# A nanobody against V-type ATP synthase subunit F

An alanine in one strand of the target hydrogen-bonds, backbone to backbone, with the nanobody's CDR3 loop, amid nonpolar side chains and helical glutamates. The target is V-type ATP synthase subunit F from a Candidatus Bathyarchaeota archaeon.

Target sequence: MPGRIVVIADEETCTLFRLAGIGETYSVADPGEARRIVEQLEKGEDYILALVSERIASSMEGFEDLAVNLKMVTLIAFPDRRGAPTKATDTLREIVKRAIGFEVAV

Starting nanobody: DVQLVESGGGSVQAGGSLRLSCAASGKTFTIMRMGWFRQAPGKEREGVAAGITKTGITYYADSVKGRFTVSLDNAENTVYLQMNSLKPEDTALYYCAAARVAILGSLLPEHYDYWGQGTQVTVSS

Here is the predicted structure of the unmutated complex.
């Protein structure tokens, strides 16, 4: 997983990611702001894995089309603390480990 | 659009192994997640295992961890489920599913957009 990992979520969730060691977070109030951030990240030079809270991703018009057309950014939605319950959802810390490969090199 | 075709089901004795395959066709470039569900008679469909196509990140239901392995072959648009140490409780109709959104950790049926017809797995004691 070369490049950078970024988080786009509400401030509470972004704080949790920073505590877990993911320092590049973008706290947003609405999906339009999230889309603009993704588009700006796409213009950069780095490959980026962007973790977007499911709440924001589900409310973003055209999320699927955006995800398909990006070259530098890979969009992955994640269940947030307030989001959809899942039986397979690990703790936020475990989700971060899986997203950045920590399970192999902690 | 997207079509999913499962194969590899069958009958096996407890402790045995089976490998399921699911080939996707159509607009496969839109698939961001593929996975496996199962449904036993009289029970609700439950998630088994899934993976995110672009990253290869996989996740499993607790009931199958350590026994089942999901893997993805993006070049062939195919997802596999290697099932080891099978138990009678694993007997079910197994469905392949795919989604247009990559959601980490989700094994909820409502998060999947495309479904196969299912392949039967029967584990006898």
């Amino acid at each position: 997983m070369p490049g950078r990992i970024v988080v786009i979520a509400d401030e509470e969730t972004c704080t949790l990611f920073r505590l877990a060691g993911i320092g590049e977070t973008y706290s947003v109030a609405d999906p339009g702001e999230a889309r603009r951030i993704v588009e700006q990240l796409e213009k950069g030079e780095d490959y980026i894995l962007a973790l977007v809270s499911e709440r924001i991703a589900s409310s973003m018009e055209g999320f699927e089309d955006l995800a398909v057309n990006l070259k530098m950014v890979t969009l992955i939605a994640f269940p947030d603390r307030r989001g959809a319950p899942t039986k397979a959802t690990d703790t936020l810390r475990e989700i971060v480990k899986r997203a950045i490969g920590f399970e192999v090199a902690v | 659009d997207v079509q999913l075709v499962e194969s590899g089901g069958g009958s096996v004795q407890a402790g045995g192994s089976l490998r399921l395959s699911c080939a996707a066709s159509g607009k496969t470039f839109t698939i961001m997640r593929m996975g496996w569900f199962r449904q036993a008679p009289g029970k609700e469909r439950e998630g088994v295992a899934a993976g995110i196509t672009k990253t290869g990140i996989t996740y499993y239901a607790d009931s199958v961890k350590g026994r089942f392995t999901v893997s993805l072959d993006n070049a062939e648009n195919t997802v596999y489920l290697q099932m080891n140490s099978l138990k009678p409780e694993d007997t079910a109709l197994y469905y392949c599913a795919a989604a247009r959104v990559a959601i980490l950790g989700s094994l909820l049926p409502e998060h999947y957009d495309y479904w196969g017809q299912g392949t039967q797995v029967t584990v006898s004691s």

All structures and outcomes here come from computation, not experiment. Numbering runs sequentially along each chain rather than by an antibody scheme. Each candidate makes substitutions in the running best binder, initially the starting nanobody.

## CDR3 and the target strand

Q: What do T55S, L104A and S106D do to binding? Binder T55 grazes target L49 and I76, and S106 grazes target T86. L104 rests against target I76, F78 and I95 and bonds backbone to backbone with A77.

A: They greatly impair predicted binding, leaving no reliable pose. Lost leucine packing is a plausible cause, though not isolated.

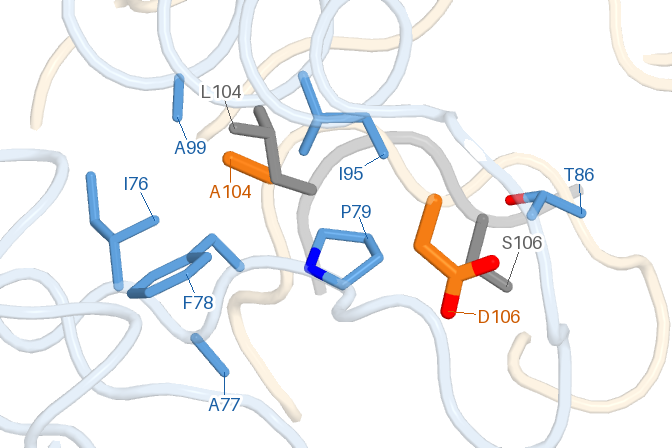
L104A and S106D near target I76, F78 and T86, with old side chains gray, new ones orange and target residues blue. Each close-up shows one of several predicted models, with close polar atoms joined by dashes; the text goes by what most predictions agree on, which may be fewer bonds.

Q: Binder T55 skims target L49 and I76, while I103 meets target E54 and P79. Does the T55W, I103W candidate bind more tightly than the running best?

A: No, it is predicted to bind less tightly, and its placement is uncertain. Two tryptophans may be too bulky here.

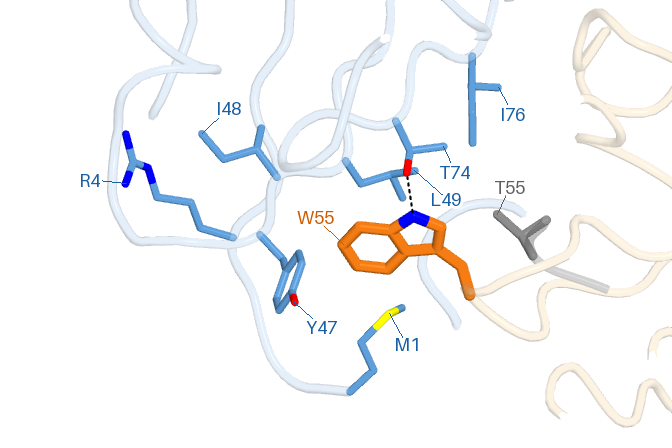
T55W near target L49, T74 and I76.

Q: Are I52A, I103L and L104F together beneficial, detrimental or neutral? Binder I52 touches target I76, I103 touches target E54 and P79, and L104 covers target I76, F78 and I95.

A: Strongly detrimental, by prediction. Without a dependable pose, the contacts cannot show which substitution is responsible.

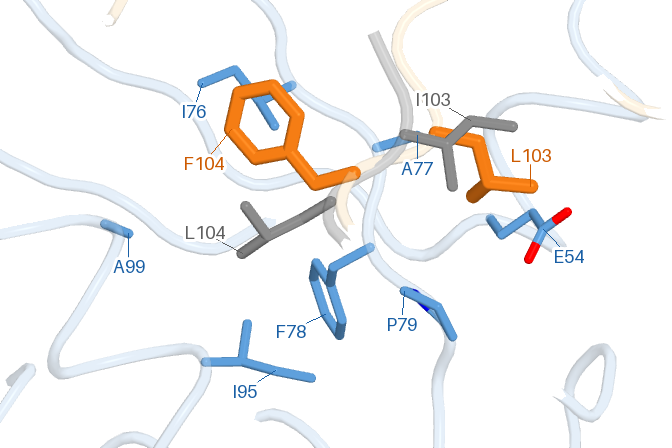
L104F and I103L, laid onto the earlier pose, near target E54, F78 and I95.

Q: Should F29Y and L104R go into affinity maturation? Binder F29 leans on target V68, and L104 on target I76, F78 and I95.

A: No; they seem to undermine predicted binding severely, and no clear pose emerges. A charge among nonpolar residues is probably costly.

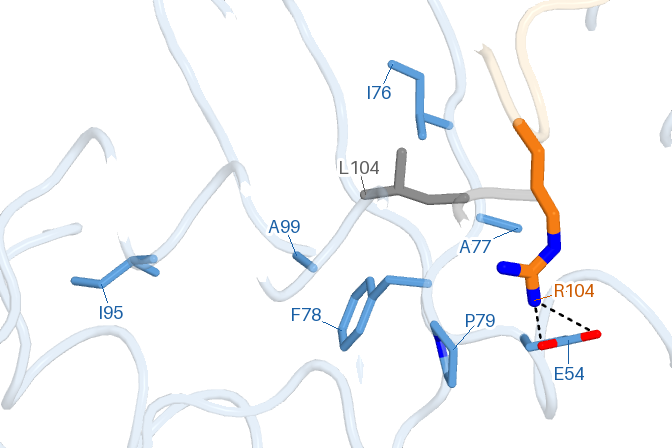
L104R near target I76, F78 and I95.

## CDR2, CDR3 and the target helices

Q: If built, would a K54R, T55V, I103Y candidate beat the running best? Binder K54 lies against target T74, T55 brushes target L49 and I76, and I103 meets target E54 and P79.

A: Most likely, yes: predicted binding improves, making this the running best. In a shifted pose, binder R54 touches target V68 and hydrogen-bonds to the backbone of A67, V68 and L70. V55 contacts target L49 and T74, and Y103 target E54 and A77. Arginine's several donors may suit backbone carbonyls, but the credit belongs to the set.

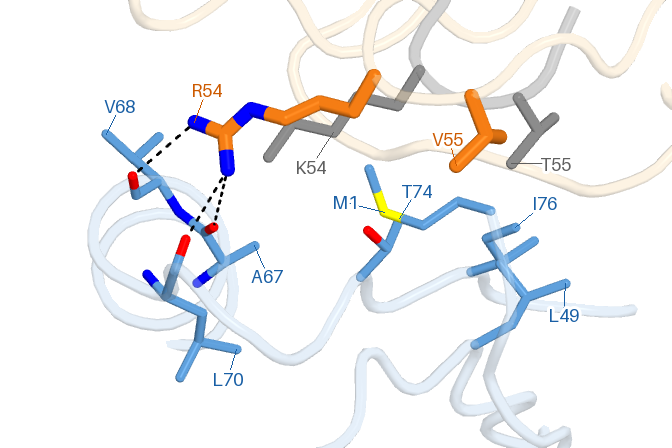
K54R and T55V near target L49, A67, V68, L70 and T74.

Q: Which way does binding move with F29S, M32G and H111R? Binder F29 now grazes target V68, M32 covers target A67 and V68, and H111 just reaches target E54.

A: Downward, in the prediction. Binder R111 gains a salt bridge to target E54, and S29 still grazes target V68. However, G32 makes no lasting contact and R54 loses its hydrogen bond to target V68, losses that may outweigh the gains.

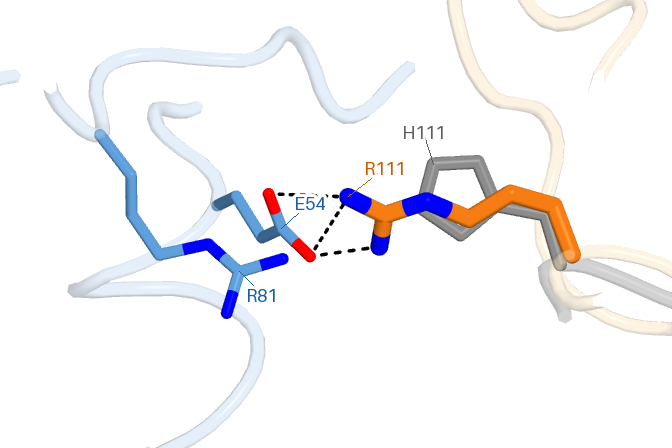
H111R near target E54 and R81.

Q: What do I52F and H111R do to binding? Binder I52 sits against target I76, and H111 lightly touches target E54.

A: They enhance predicted binding, and both enter the running best. F52 keeps the contact with target I76, while R111 forms a salt bridge with target E54. Arginine's reach and dependable charge may help, though this pair does not separate the effects.

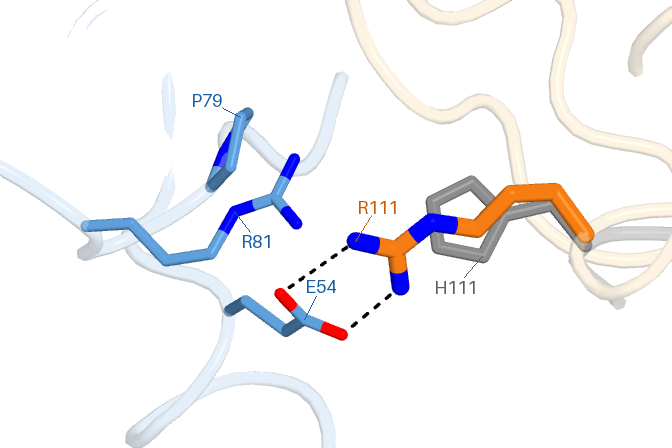
H111R near target E54, P79 and R81.

Q: Binder V55 skims target L49, T74 and I76, and R111 pairs with target E54. Does the V55T, R111A candidate bind more tightly?

A: No, far less tightly in the model, with no trustworthy pose. Alanine cannot keep the salt bridge, which probably contributes.

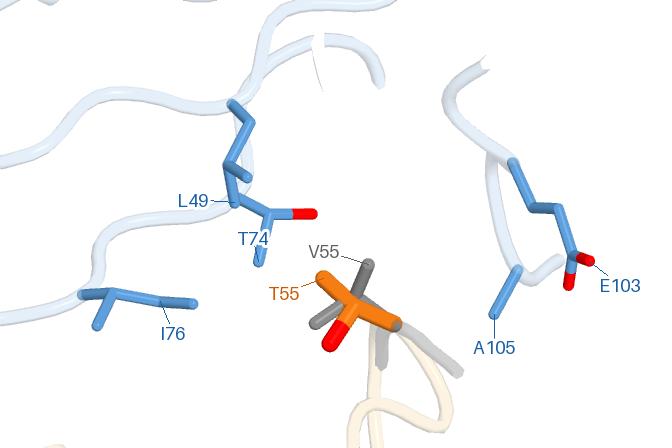
V55T, laid onto the earlier pose, near target L49, T74 and I76.

Q: Which label fits R100N, L104P and G105S: beneficial, detrimental or neutral? Binder R100 salt-bridges target E64, and G105 grazes target T91. L104 bonds to target A77 and touches I76, F78, T91, L92 and I95.

A: Highly detrimental to predicted binding, with placement unresolved. Proline lacks a backbone hydrogen-bond donor and asparagine lacks charge, so either could be responsible.

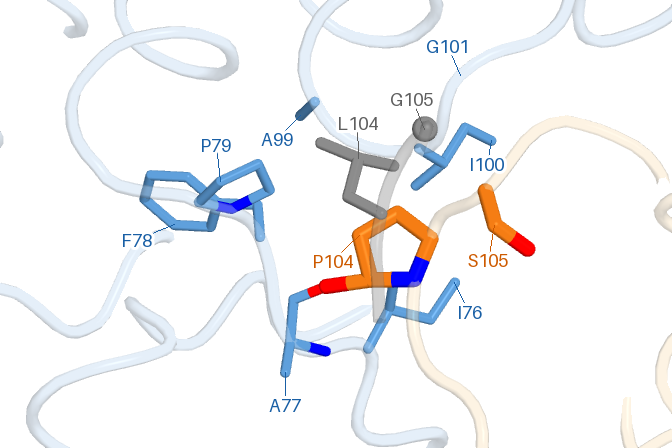
L104P and G105S near target I76, A77 and F78.

Q: Should V55T alone go into affinity maturation? Binder V55 makes light contact with target L49, T74 and I76.

A: No; it seems to undermine predicted binding. T55 settles against target T74 and binder Y103 hydrogen-bonds to target E54, but binder V101 loses its packing against target F63. A hydroxyl may suit this largely nonpolar spot poorly. The larger loss when R111A is included suggests that the arginine matters too.

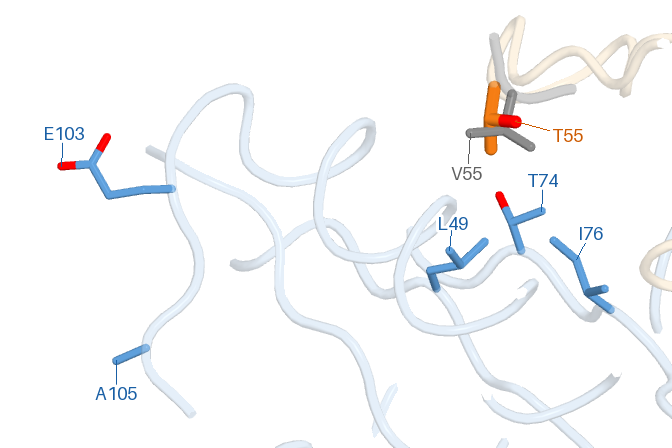
V55T near target L49, T74 and I76.

Q: Would a candidate built with F29S, V55T and R111A beat the running best? Binder F29 touches target V68, V55 skims target L49, T74 and I76, and R111 pairs with target E54.

A: Probably not; it is expected to fall far short and has no reliable pose. V55T with R111A already does comparable damage, so the part F29S plays is unclear.

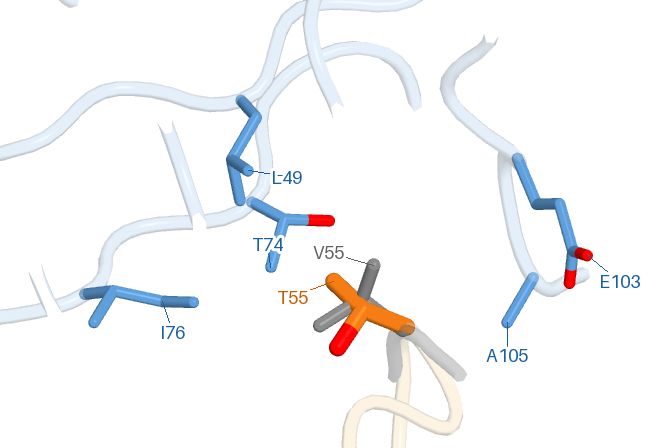
V55T, laid onto the earlier pose, beside target L49, T74 and I76.

## The margins of the interface

Q: Which way does binding move with R33Q? Binder R33, in CDR1, has no persistent target contact.

A: Upward, as computed, and Q33 joins the running best. It makes no persistent contact either, so the contacts do not explain the gain.

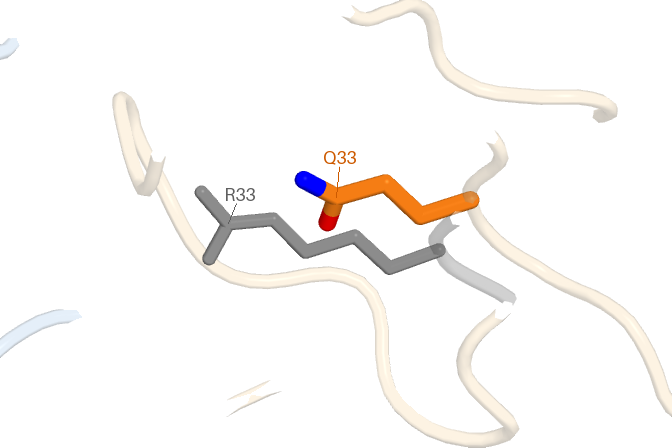
R33Q, with no target residue close enough to draw.

Q: What does L107N do to binding? Binder L107, in CDR3, now has no stable contact with the target.

A: It leaves predicted binding about unchanged and is not kept. N107 also stays clear, which may explain the tolerance, although binder L104 loses packing against target I76 and F78.

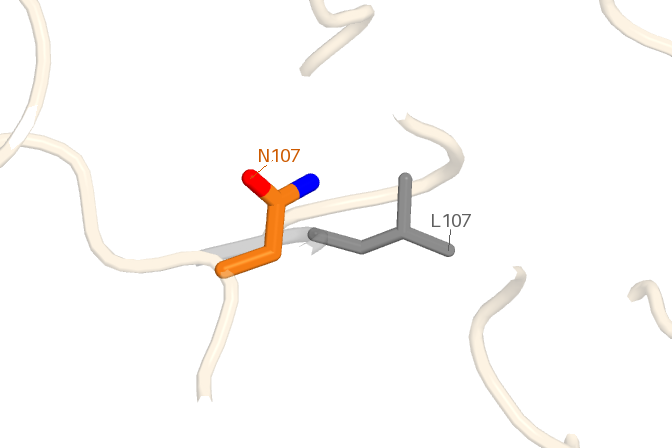
L107N, with no target residue near enough to show.

## The nonpolar surfaces

Q: Binder F52 lies against target I76. Does the F52I candidate bind more tightly?

A: No, about as tightly in the model, so F52 stays. Isoleucine covers the same residue, suggesting that H111R drives the earlier paired gain.

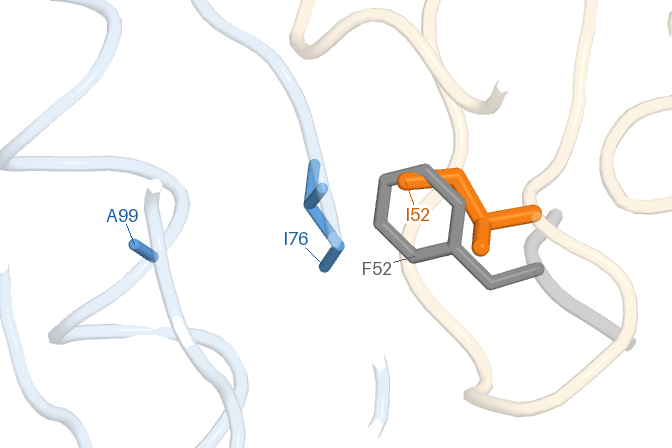
F52I near target I76 and A99.

Q: Is L104F beneficial, detrimental or neutral? Binder L104 nestles among target I76, F78, I95, V96 and A99 and bonds to A77.

A: Neutral, by prediction, so L104 stays. F104 keeps the backbone bond and target I76, F78 and I95, trading V96 and A99 for E94 and R98. The patch apparently accepts either large nonpolar side chain.

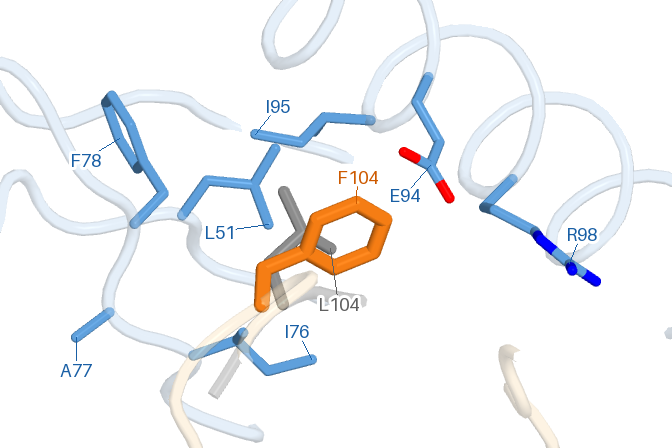
L104F near target I76, F78, I95 and R98.

Q: Should M32G and V101L go into affinity maturation? Binder M32 covers target A67 and V68, and V101 meets target F63 and E64.

A: No; predicted binding drops sharply. G32 loses contact, L101 touches target F63 and A77, and binder R54 loses its hydrogen bonds to target A67 and V68. Both candidates containing M32G disturb R54, hinting that methionine supports it.

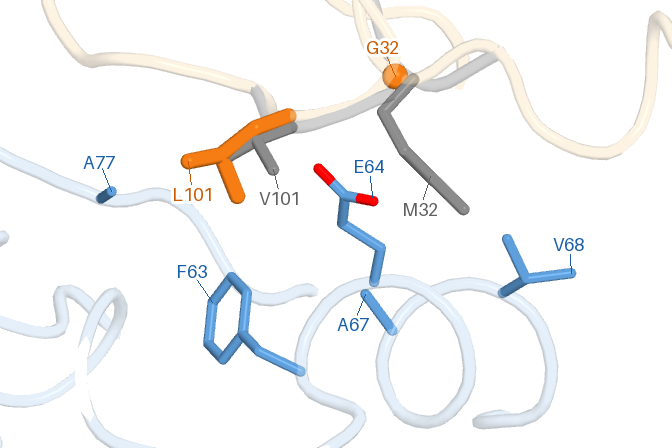
V101L and M32G near target F63, E64, A67 and V68.

Q: Binder R54 bonds to the backbone of target A67, V68 and L70, and L104 fills the patch around target F78. If built, would an R54T, L104F candidate beat the running best?

A: Probably not; it is predicted to fall short. T54 only grazes target T74, while F104 still occupies the patch. Since L104F alone is neutral, the lost arginine hydrogen bonds are the likely cause.

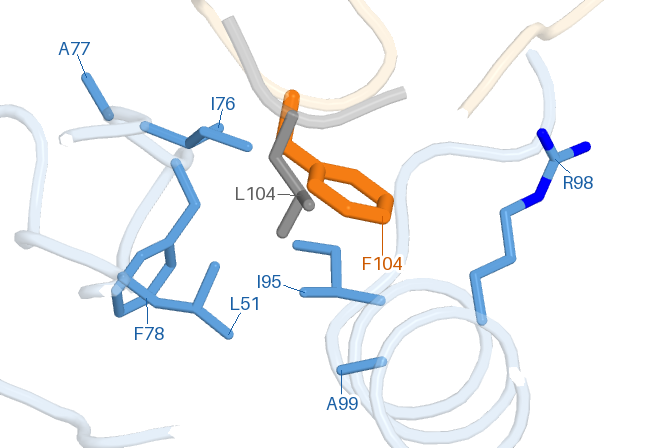
L104F beside target I76, F78, I95 and R98.

Q: Which way does binding move with F29Y? Binder F29 rests on target V68.

A: Nowhere much; predicted binding stays flat, and F29 remains. Y29 keeps that contact, so the added hydroxyl appears to matter little.

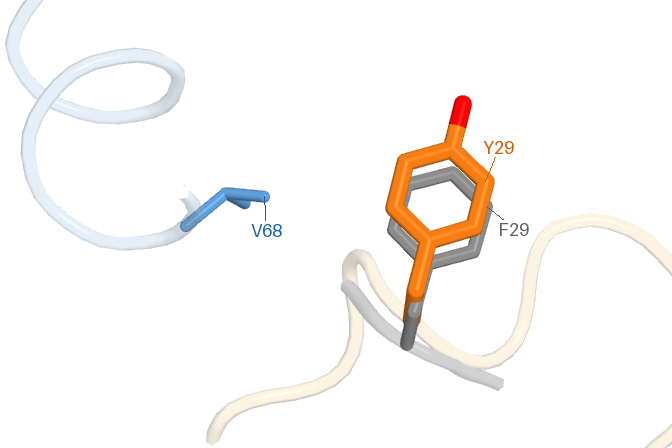
F29Y near target V68.

## The whole interface

The overall best carries R33Q, I52F, K54R, T55V, I103Y and H111R. It has a confidently modelled interface and is predicted to bind far better than the start.

Final nanobody: DVQLVESGGGSVQAGGSLRLSCAASGKTFTIMQMGWFRQAPGKEREGVAAGFTRVGITYYADSVKGRFTVSLDNAENTVYLQMNSLKPEDTALYYCAAARVAYLGSLLPERYDYWGQGTQVTVSS

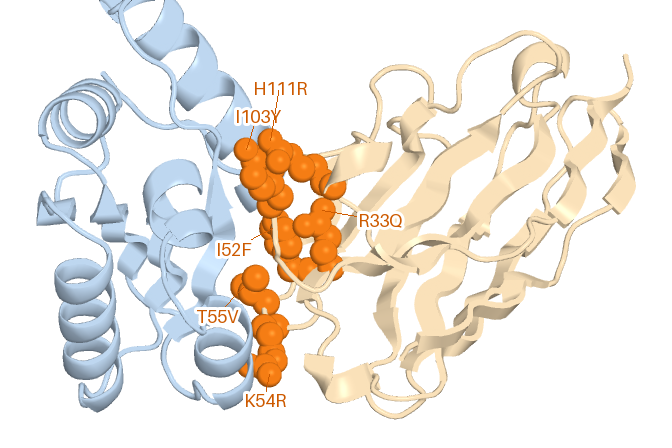
The final complex, with the target pale blue, the binder pale orange and side chains that differ from the start as orange spheres.

The predictions favor a CDR3 whose backbone pairs with target A77 through binder positions 102 and 104, with leucine or phenylalanine at 104 against target I76, F78 and I95. They favor arginine at binder 54 for the backbone of target A67, V68 and L70, and at 111 for target E54. Binder Y103 also hydrogen-bonds to that glutamate, while binder R100 and D62 pair with target E64 and R98 respectively, though none of these three is tested alone.

Elsewhere on the binder, they favor valine over threonine at 55, glutamine over arginine at 33, and probably methionine at 32. Position 52 accepts isoleucine or phenylalanine, and 29 phenylalanine or tyrosine. On the evidence of combined substitutions, they disfavor alanine, arginine or proline at 104, paired tryptophans at 55 and 103, and shortening M32, R54 or R111.